Designing an antibody Fv against a DUF4240 domain-containing protein

The target was a DUF4240 domain-containing protein from Actinomycetes, possibly one domain of a longer chain.

Target sequence: MTDDGRRDLARMRASARVWPELRCEPGPDAGFPEDVNFERRAEVLRALQHDRRPGDLELVRWLLAQEVAQCRRSWGLAEETQLAGYLLAEYRQVEDVWLQWDLKSANFDTQCGYDGLYLVAAGVTATIEFVRASEHADRDAVLAYLHNADGVPEWSEPELAAWFAARREWFPATPG

Starting Fv: VH: QVQLQHSGGGLEQPGGSLRISCAASGFTLSNHAMSWVRQAPGKGLQWVSTIAGNGGSTHYADSVRGRFTVSRDTSKNMVYLQMNSLRVEDTALYYCVKFGDSEDFWGQGTLVTVSS VL: DIQMTQSPATLSVSPGETVTLSCRASQSVVNFLAWYRHKAGQAPMILVSGATTLNSGAPARFSGSGYGTEFTLTITSLQSEDFAVYYCLQHRNFPLTFGQGTKVEVK

The two are predicted to dock like this:
């Protein structure tokens, strides 16, 4: 976390017109799909990790959407991409299942390394009920993903609680 | 140009230990899951292990869990598979693999033979 | 563990024929399924990802279909390099699992 990340966060909190300055954007050398703003967003995400506010929900949603765009254009799963998902998960909103699914399914590395528990951050039962009632294009894919071969939820509420505890240790709110 | 280069391998006795290695070039390991896949003589492909990027979790096939350890050294761009308590059934050609959506990268494999 | 079952085990065909290979999962893998061609002495080559997406390096004669538990790979107008073993791989859940393979051999 740097002074630049804290400055960008403050600017982004002050006006959504700033946000496009950090959008996922390929570089001038298009031979390899590189996101020119990845490091700037990473610094903002690290600043958010240590200064979380209830009013940041839309900003965190926007930042995670940029990580999805980056992962769809490239391969890999960066630690800061996982941080973005974790920061969103702590808001516990059922409707964010769709954005979490977009990241989970974005490339092979996210499919392997991005935890399925991000999808049910608002609660296992609550998330399944929300998805079942939805008309989203990914409804059936997500419902199938959230259940095992026996047709019961893949994860339990105790597993979700333990997962959050582990994520908080990995991404502590206090600089260590 | 992405390349995966194997080292290690060879002959070992049942109960013995061996470490095989994979050097990656053309990309930085830190953000990527890296996998080991093996093929025993006359058999199909079998996934062995994956280490996810950025301090992520490790995963193992049931047949090797508790005996094999996958690890990496990002400063050297290396992936390792430590194989302990070797069995005859572990005899195979071992591939280091970067699975991807648009393209996979596979090493040429290193042979591990376990026999008495 | 999700088991992947391929059929047929062996397929004897002539060059130029169209063939369909099957892969069945013991539980839903959604679309987290890839197809590989493996020729002796070479590393496996990915053909299809996401059940239906042709890999950029794969010949246009390959196509994948399916969702959930039932998947197929279709090869139109078989070429000499297509006589090989084909594997499906699920990557929805760890452990990752390959099917046992389908050998496509010349008649």
């Amino acid at each position: 976390m740097t002074d630049d990340g804290r400055r960008d966060l403050a600017r982004m909190r002050a006006s959504a017109r700033v946000w496009p300055e950090l959008r996922c954007e390929p570089g001038p050398d298009a031979g390899f799909p590189e996101d020119v703003n990845f490091e700037r967003r990473a610094e903002v995400l690290r600043a958010l990790q240590h200064d979380r506010r209830p009013g940041d929900l839309e900003l965190v949603r926007w930042l995670l959407a940029q990580e999805v765009a980056q992962c769809r254009r490239s391969w890999g799963l960066a630690e800061e991409t996982q941080l973005a998902g974790y920061l969103l998960a702590e808001y516990r909103q059922v409707e964010d299942v769709w954005l979490q699914w977009d990241l989970k399914s974005a490339n092979f590395d996210t499919q392997c390394g991005y935890d399925g528990l991000y999808l049910v951050a608002a609660g296992v039962t609550a998330t399944i009920e929300f998805v079942r009632a939805s008309e989203h294009a990914d409804r059936d894919a997500v419902l199938a993903y959230l259940h095992n071969a026996d047709g019961v939820p893949e994860w339990s509420e105790p597993e979700l609680a333990a997962w959050f505890a582990a994520r908080r240790e990995w991404f502590p709110a206090t600089p260590g | 140009q992405v390349q995966l280069q194997h080292s290690g391998g060879g002959l070992e006795q049942p109960g013995g230990s061996l470490r095989i290695s994979c050097a990656a070039s053309g990309f930085t390991l830190s953000n990527h899951a890296m996998s080991w896949v093996r093929q025993a003589p006359g058999k199909g492909l079998q996934w062995v292990s994956t280490i996810a990027g950025n301090g992520g979790s490790t995963h193992y096939a049931d047949s090797v869990r508790g005996r094999f350890t996958v690890s990496r050294d990002t400063s050297k761009n290396m992936v390792y598979l430590q194989m302990n308590s070797l069995r005859v059934e572990d005899t195979a050609l071992y591939y280091c693999v970067k699975f991807g959506d648009s393209e996979d990268f596979w090493g040429q494999g290193t042979l591990v033979t376990v026999s008495s | 563990d999700i088991q992947m079952t391929q059929s047929p085990a062996t397929l004897s065909v002539s060059p130029g024929e169209t063939v369909t290979l099957s892969c069945r999962a013991s539980q839903s893998v959604v679309n987290f399924l890839a197809w590989y061609r493996h020729k002796a002495g070479q590393a496996p080559m990915i053909l299809v990802s996401g059940a239906t997406t042709l890999n950029s390096g794969a010949p246009a004669r390959f196509s994948g279909s399916g969702y959930g538990t039932e998947f197929t790979l279709t090869i139109t107008s078989l070429q000499s390099e297509d006589f090989a073993v084909y594997y499906c791989l699920q990557h929805r859940n760890f452990p990752l699992t390959f099917g046992q393979g389908t050998k496509v051999e010349v008649k």

Binder residues carry the label VH or VL and are numbered sequentially along each chain, not by an antibody scheme; unlabelled residues belong to the target. The site included a loop from Trp75 to Ala78, a largely helical stretch from Trp101 to Gly113, and a patch around Tyr145. It mixed aromatic rings with polar groups such as Asp109 and Gln111. Every structure and binding outcome described here came from computation, and none was measured.

1. The first trial combined VH K98Y and VH F99W in CDR-H3. The lysine had lain against Trp75 and formed a salt bridge with Asp109, while the phenylalanine had touched Phe108. Predicted affinity fell, and the starting design remained the running best. The complex could not be modelled reliably, so a lost charge pair and crowding by larger rings were only possible explanations.

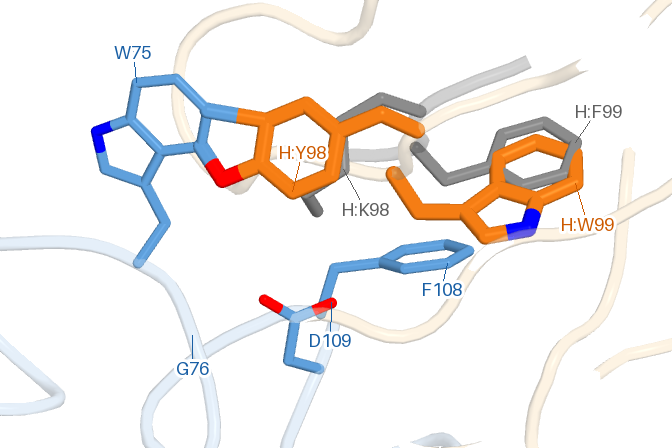
VH K98Y and VH F99W near Trp75, Phe108 and Asp109, with old side chains gray, new ones orange and target residues blue. These views use one predicted model apiece and draw its polar contacts as dashes; the text counts only contacts that most of the models share.

2. VL F32W enlarged a CDR-L1 ring that had sat among Trp101, Ser105, Gln111 and Tyr145. Computed binding went up, and the mutation was kept. Tryptophan held those partners and also reached Lys104, while VL Arg92 gained a hydrogen bond to the Ala144 backbone. The broader indole probably covered this surface more fully, although VL Val30 lost touch with Ala144 and Tyr145.

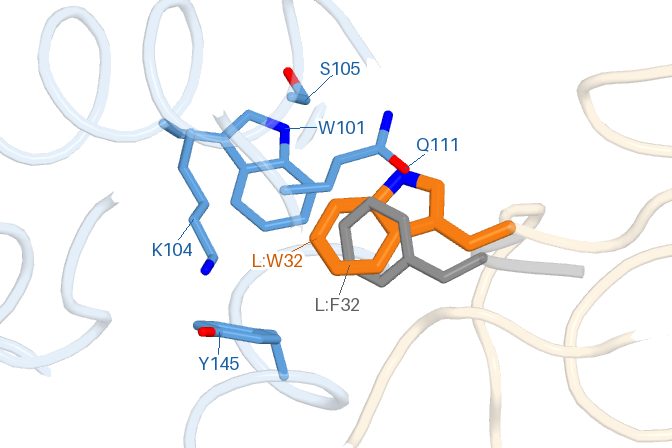
VL F32W among Trp101, Lys104, Ser105, Gln111 and Tyr145.

3. VL H91V replaced a CDR-L3 histidine that had touched Phe108 and hydrogen-bonded to Gln111. The mutation was predicted to diminish binding and was dropped. Valine still met Phe108, but its hydrocarbon side chain could not bond to Gln111, which likely accounted for the decline.

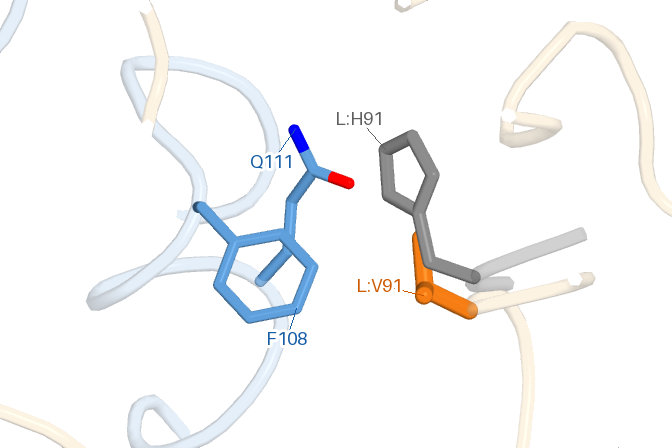
VL H91V beside Phe108 and Gln111.

4. VH D101H and VL Q27M changed residues that had rested against Asn107 and Ala149, respectively. Predicted affinity stayed about level, and neither was retained. The histidine contacted Trp75 instead, the methionine spanned Asn148 and Ala149, and VH His32 lost a hydrogen bond to Asp109. Gains and losses may have cancelled.

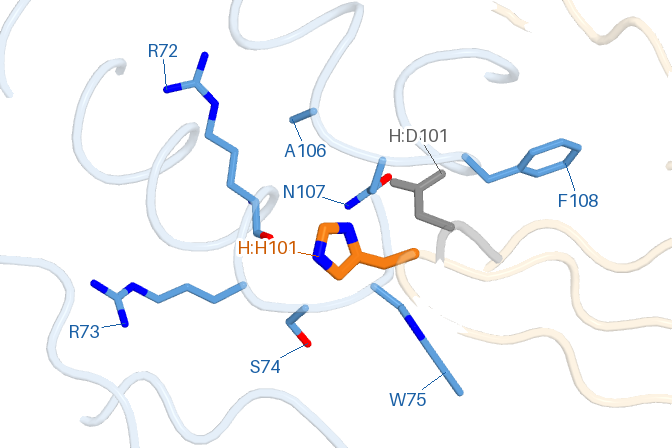
VH D101H with Trp75, Asn107 and Phe108.

5. VH H32L came with VH D104S. The CDR-H1 histidine had touched Trp75 and Gly76 and hydrogen-bonded to Asp109; the aspartate had lacked a consistent partner. Predicted affinity rose, and both joined the running best. Leucine kept only Trp75 and serine stayed off the target, but VH Asp101 regained Phe108 and VL Arg92 recovered a salt bridge with Glu154. A nonpolar neighbour for Trp75 or less negative charge near an acidic target may have helped, though the direct contacts offered no clear explanation.

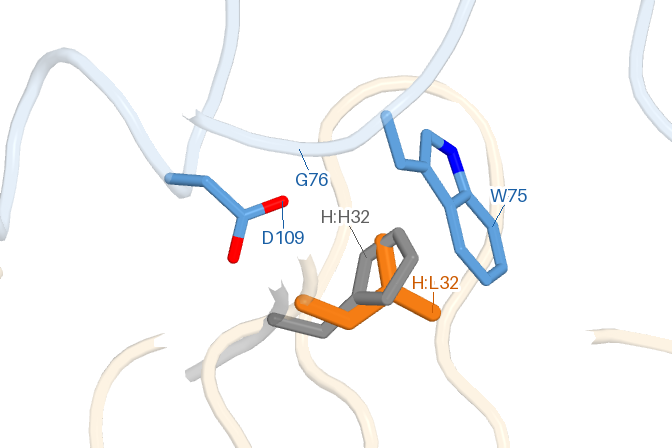
VH H32L beside Trp75, Gly76 and Asp109.

6. VH N54G removed a CDR-H2 side chain that had only grazed Glu79. This was predicted to boost binding and was carried forward. The glycine backbone formed hydrogen bonds with the Leu77 backbone and with Gln82. Its small size and conformational freedom probably let the loop settle closer to the target.

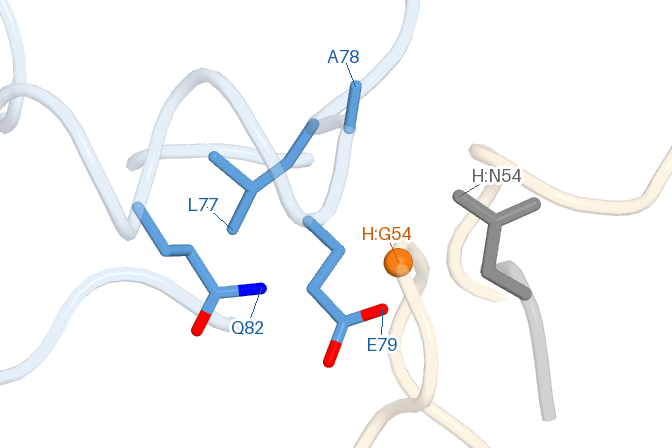
VH N54G near Leu77, Glu79 and Gln82.

7. VH G54I put a branched side chain where glycine had bonded to Leu77 and Gln82. Computed binding went down, so glycine stayed. Isoleucine preserved the bond to Gln82 but lost the one to Leu77, suggesting that a bulkier, less flexible residue hindered the loop's approach.

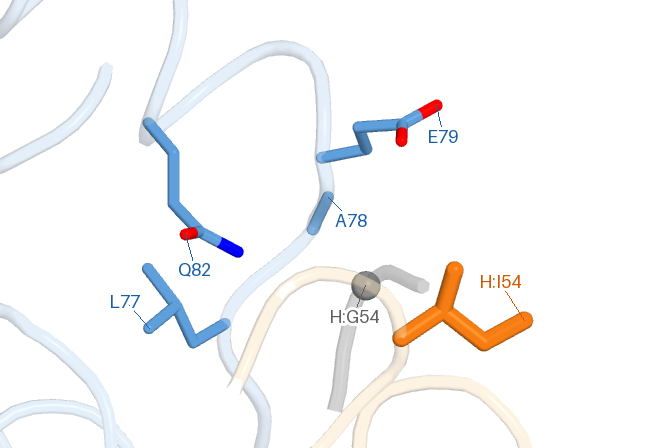
VH G54I near Leu77, Glu79 and Gln82.

8. VH G54S altered the same glycine, this time alongside VH D101Y. The aspartate had touched Asn107 and Phe108 and bonded to the Phe108 backbone. Predicted affinity fell, and the pair was discarded. Tyrosine lay along Ala106, Asn107 and Phe108 and bonded to the Ser105 backbone instead, while serine lost glycine's hydrogen bonds. That fitted a preference for glycine at VH 54, although the tyrosine may also have carried a cost.

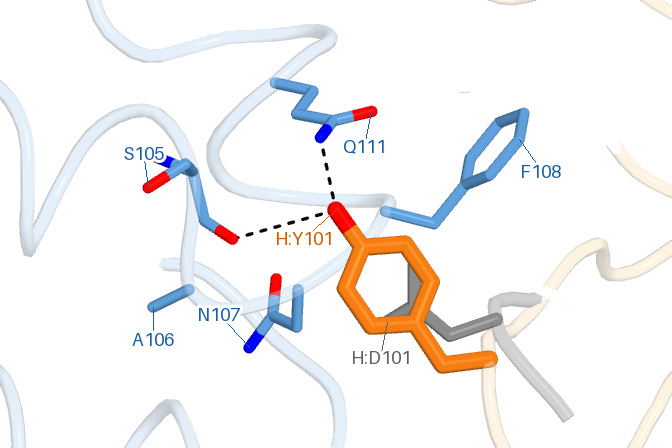
VH D101Y with Ser105, Ala106, Asn107 and Phe108.

9. VH N31I and VH A52L made CDR-H1 and CDR-H2 more hydrophobic. The asparagine had contacted Leu77 and Ala78, sharing a backbone hydrogen bond with Leu77, and the alanine had just reached Gly113. Computed binding went up, and both were kept. Isoleucine preserved the backbone bond and lay against Gly76 and Ala78, leucine met Gly113 more fully, and VH Ala33 added contact with Asp109. Better packing apparently outweighed the loss of hydrogen bonds from VH Gly54 to Leu77 and Gln82 and from VL Arg92 to His147.

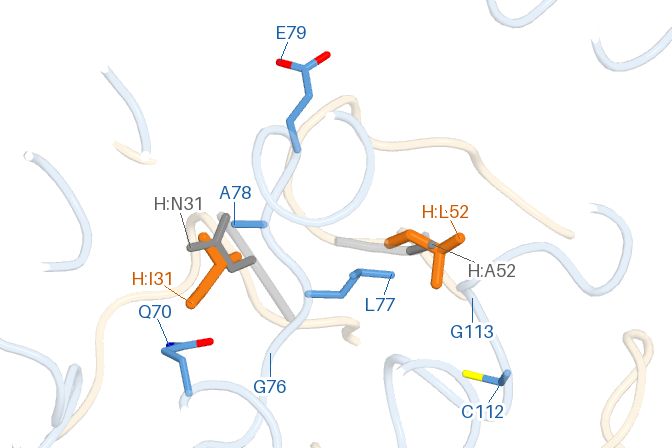
VH N31I and VH A52L with Gly76, Leu77, Ala78 and Gly113.

10. This trial combined VH D101N, VH S102E, VH E103G and VL V30I. The aspartate had touched Asn107 and bonded to the Phe108 backbone, the serine had brushed Trp75, the glutamate had made no lasting contact, and the valine had met Trp101 and Tyr145. Predicted affinity rose, making this the running best. VH Asn101 touched Phe108 and hydrogen-bonded to Gln111, VH Glu102 leaned on Trp75, VH Gly103 skimmed that ring, and VL Ile30 kept only Tyr145. VH Gly54 also recovered its bond to Gln82. A better-fitting CDR-H3 was a plausible cause, but no single mutation could be credited.

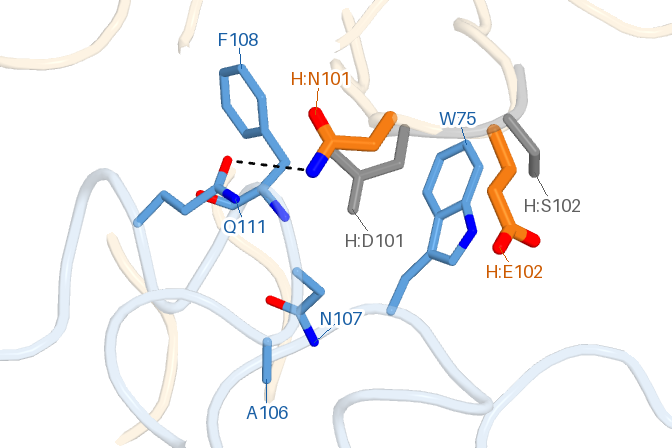
VH D101N and VH S102E with Trp75, Asn107, Phe108 and Gln111.

11. VH K98R and VH F99S replaced the lysine that had engaged Trp75 and Asp109 and the ring that had met Phe108. Together they were predicted to diminish binding, and neither was kept. Arginine maintained the salt bridge but left Trp75, serine still touched Phe108, and VH Asn101 lost its bond to Gln111. Preserving the charge was not enough, perhaps because less nonpolar surface met the target's rings.

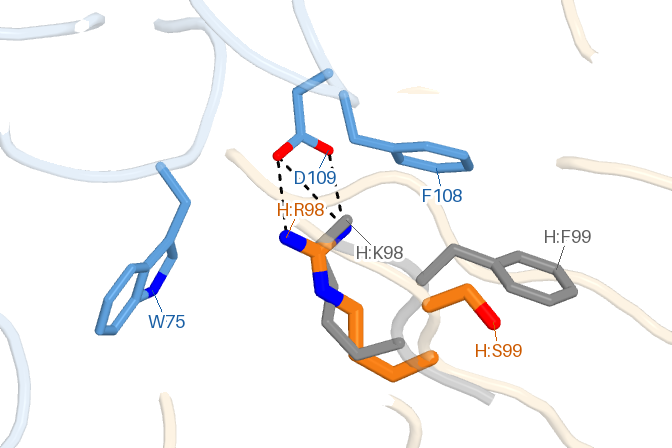
VH K98R and VH F99S beside Trp75, Phe108 and Asp109.

12. VH L52Q, VH F99Y, VH G100R and VL I30R were made together. The leucine had contacted Gly113, the phenylalanine Phe108 and the isoleucine Tyr145, while the glycine had lightly touched Trp75 and Phe108. Computed binding went down sharply, and the set was rejected. No dependable arrangement of the complex emerged. Long, charged arginines and added polarity may have disrupted a close-fitting interface, but the cause could not be isolated.

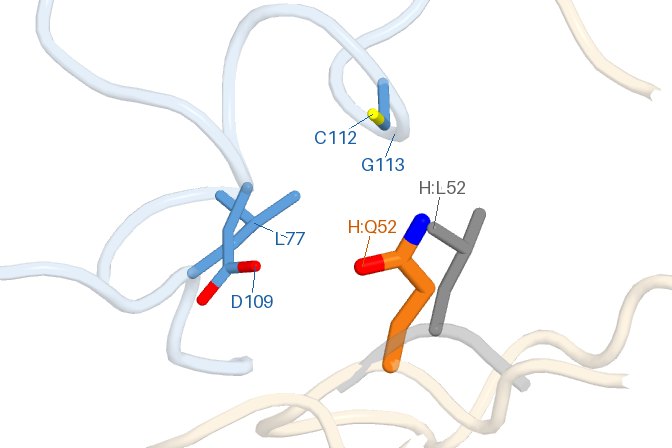
VH L52Q near Leu77, Asp109, Cys112 and Gly113.

13. VH F27Y, VH G55E, VH G100D and VH E102D came next. The phenylalanine had lacked a stable contact, VH Gly55 had grazed Trp170, VH Gly100 had grazed Trp75 and Phe108, and the glutamate had rested on Trp75. Predicted affinity was essentially unchanged, so the running best stood. VH Tyr27 reached the target's Phe32 and Trp75, and VH Asp100 hydrogen-bonded to Trp75. VH Glu55 touched Glu79 and Trp170, bonded to Gln82 and formed a salt bridge with Arg167. However, VH Asp102 disengaged and VH Gly54 lost its bond to Gln82. Those losses, plus the cost of stripping water from carboxylates, may have offset the gains.

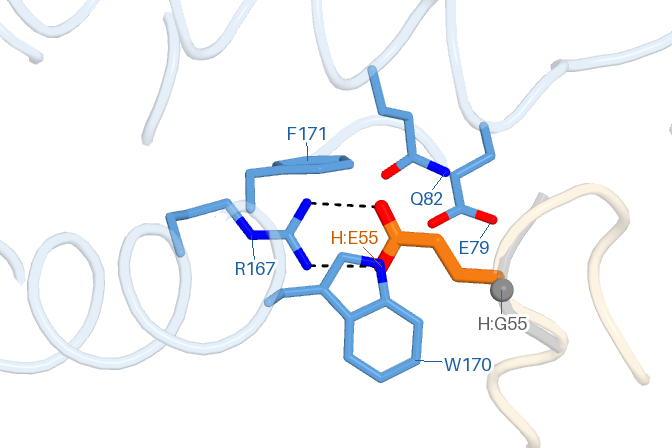
VH G55E with Glu79, Gln82, Arg167 and Trp170.

14. VH F99Q and VH N101W changed residues that had both touched Phe108, the asparagine also bonding to Gln111. Predicted affinity fell, and both were dropped. Glutamine remained against Phe108, but tryptophan made only glancing contact with Asn107. Losing the aromatic pairing, the Gln111 bond or both was the likely cause.

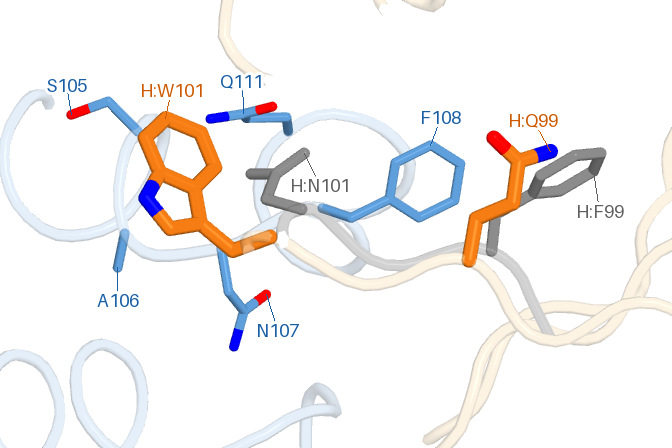
VH N101W and VH F99Q near Asn107, Phe108 and Gln111.

15. VH E102R reversed the charge of a residue that had lain against Trp75. Computed binding held about steady, and glutamate stayed. Arginine traded Trp75 for a hydrogen bond to the Arg73 backbone, suggesting that this position tolerated either charge.

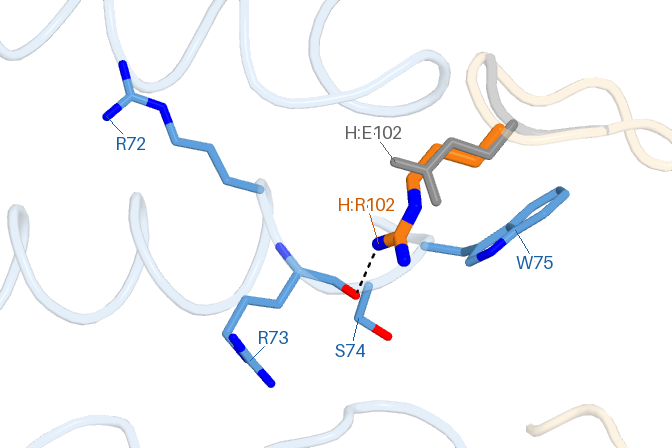
VH E102R beside Arg73 and Trp75.

16. VH G26R added a long side chain at a CDR-H1 position that had no regular target partner. It was predicted to leave binding much as it was and was not adopted. Arginine found no partner either, probably because it lay too far from the site, although VH Ile31 lost contact with Gly76.

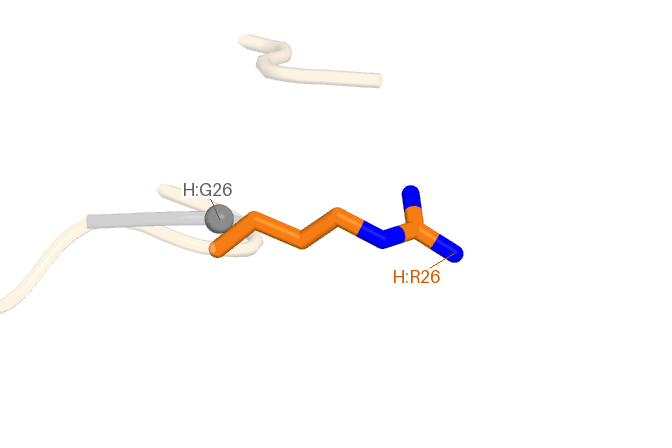
VH G26R, with no target residue near enough to be drawn.

17. VH N101L was paired with VL I30N. The asparagine had touched Phe108 and bonded to Gln111, and the isoleucine had met Tyr145. Predicted affinity scarcely moved, and the running best was retained. VH Leu101 nestled against Asn107, Phe108 and Gln111, while VL Asn30 kept Tyr145 and bonded to the Ala141 backbone. These gains may have balanced the loss of the Gln111 bond and of bonds from VH Gly54 to Gln82 and VL Arg92 to Ala144.

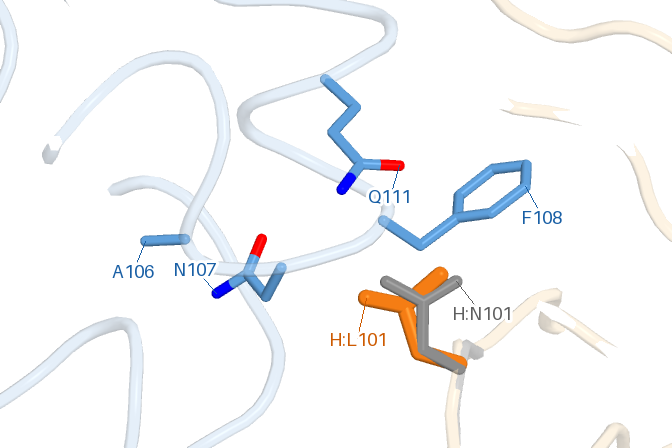
VH N101L with Asn107, Phe108 and Gln111.

The best design overall came from trial 10, with predicted binding far above that of the start. It carried N31I, H32L, A52L, N54G, D101N, S102E, E103G and D104S in VH, and V30I and F32W in VL.

Final Fv: VH: QVQLQHSGGGLEQPGGSLRISCAASGFTLSILAMSWVRQAPGKGLQWVSTILGGGGSTHYADSVRGRFTVSRDTSKNMVYLQMNSLRVEDTALYYCVKFGNEGSFWGQGTLVTVSS VL: DIQMTQSPATLSVSPGETVTLSCRASQSVINWLAWYRHKAGQAPMILVSGATTLNSGAPARFSGSGYGTEFTLTITSLQSEDFAVYYCLQHRNFPLTFGQGTKVEVK

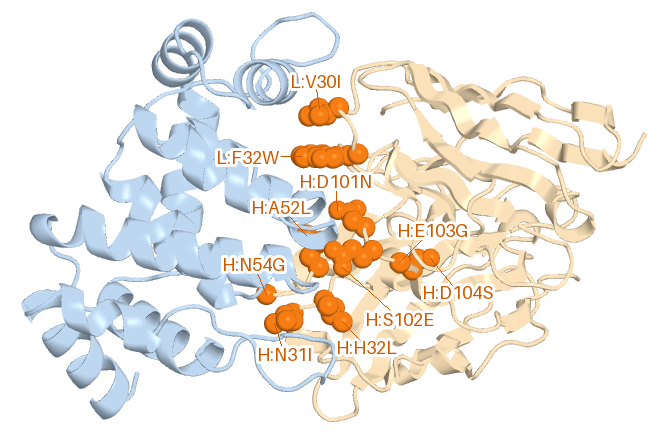
The whole final complex, with the target pale blue, the binder pale orange and side chains that differ from the start as orange spheres.

The predictions favored a binder that covered Trp75, Phe108 and Tyr145 while pairing with the polar groups nearby. At the centre, VH Lys98 engaged both Trp75 and Asp109, and VH Phe99 met Phe108. Every trial that changed either lowered predicted affinity, though neither was mutated alone. Single mutations supported a large aromatic ring at VL 32, a hydrogen-bonding histidine over valine at VL 91, and glycine at VH 54. VL Arg92, never varied, bonded to the backbone around Tyr145.

Aliphatic side chains at VH 31, 32 and 52 were favored within paired mutations. VH 101 accommodated asparagine or leucine in the combinations tried, and VH 102 accepted either charge. The predictions argued against a side chain at VH 54 and, less certainly, against tyrosine or tryptophan at VH 101 and arginines at VH 100 and VL 30. Extra charge at the rim, at VH 26 or within a set that included VH 55, brought no clear computed gain, even when it formed a new salt bridge.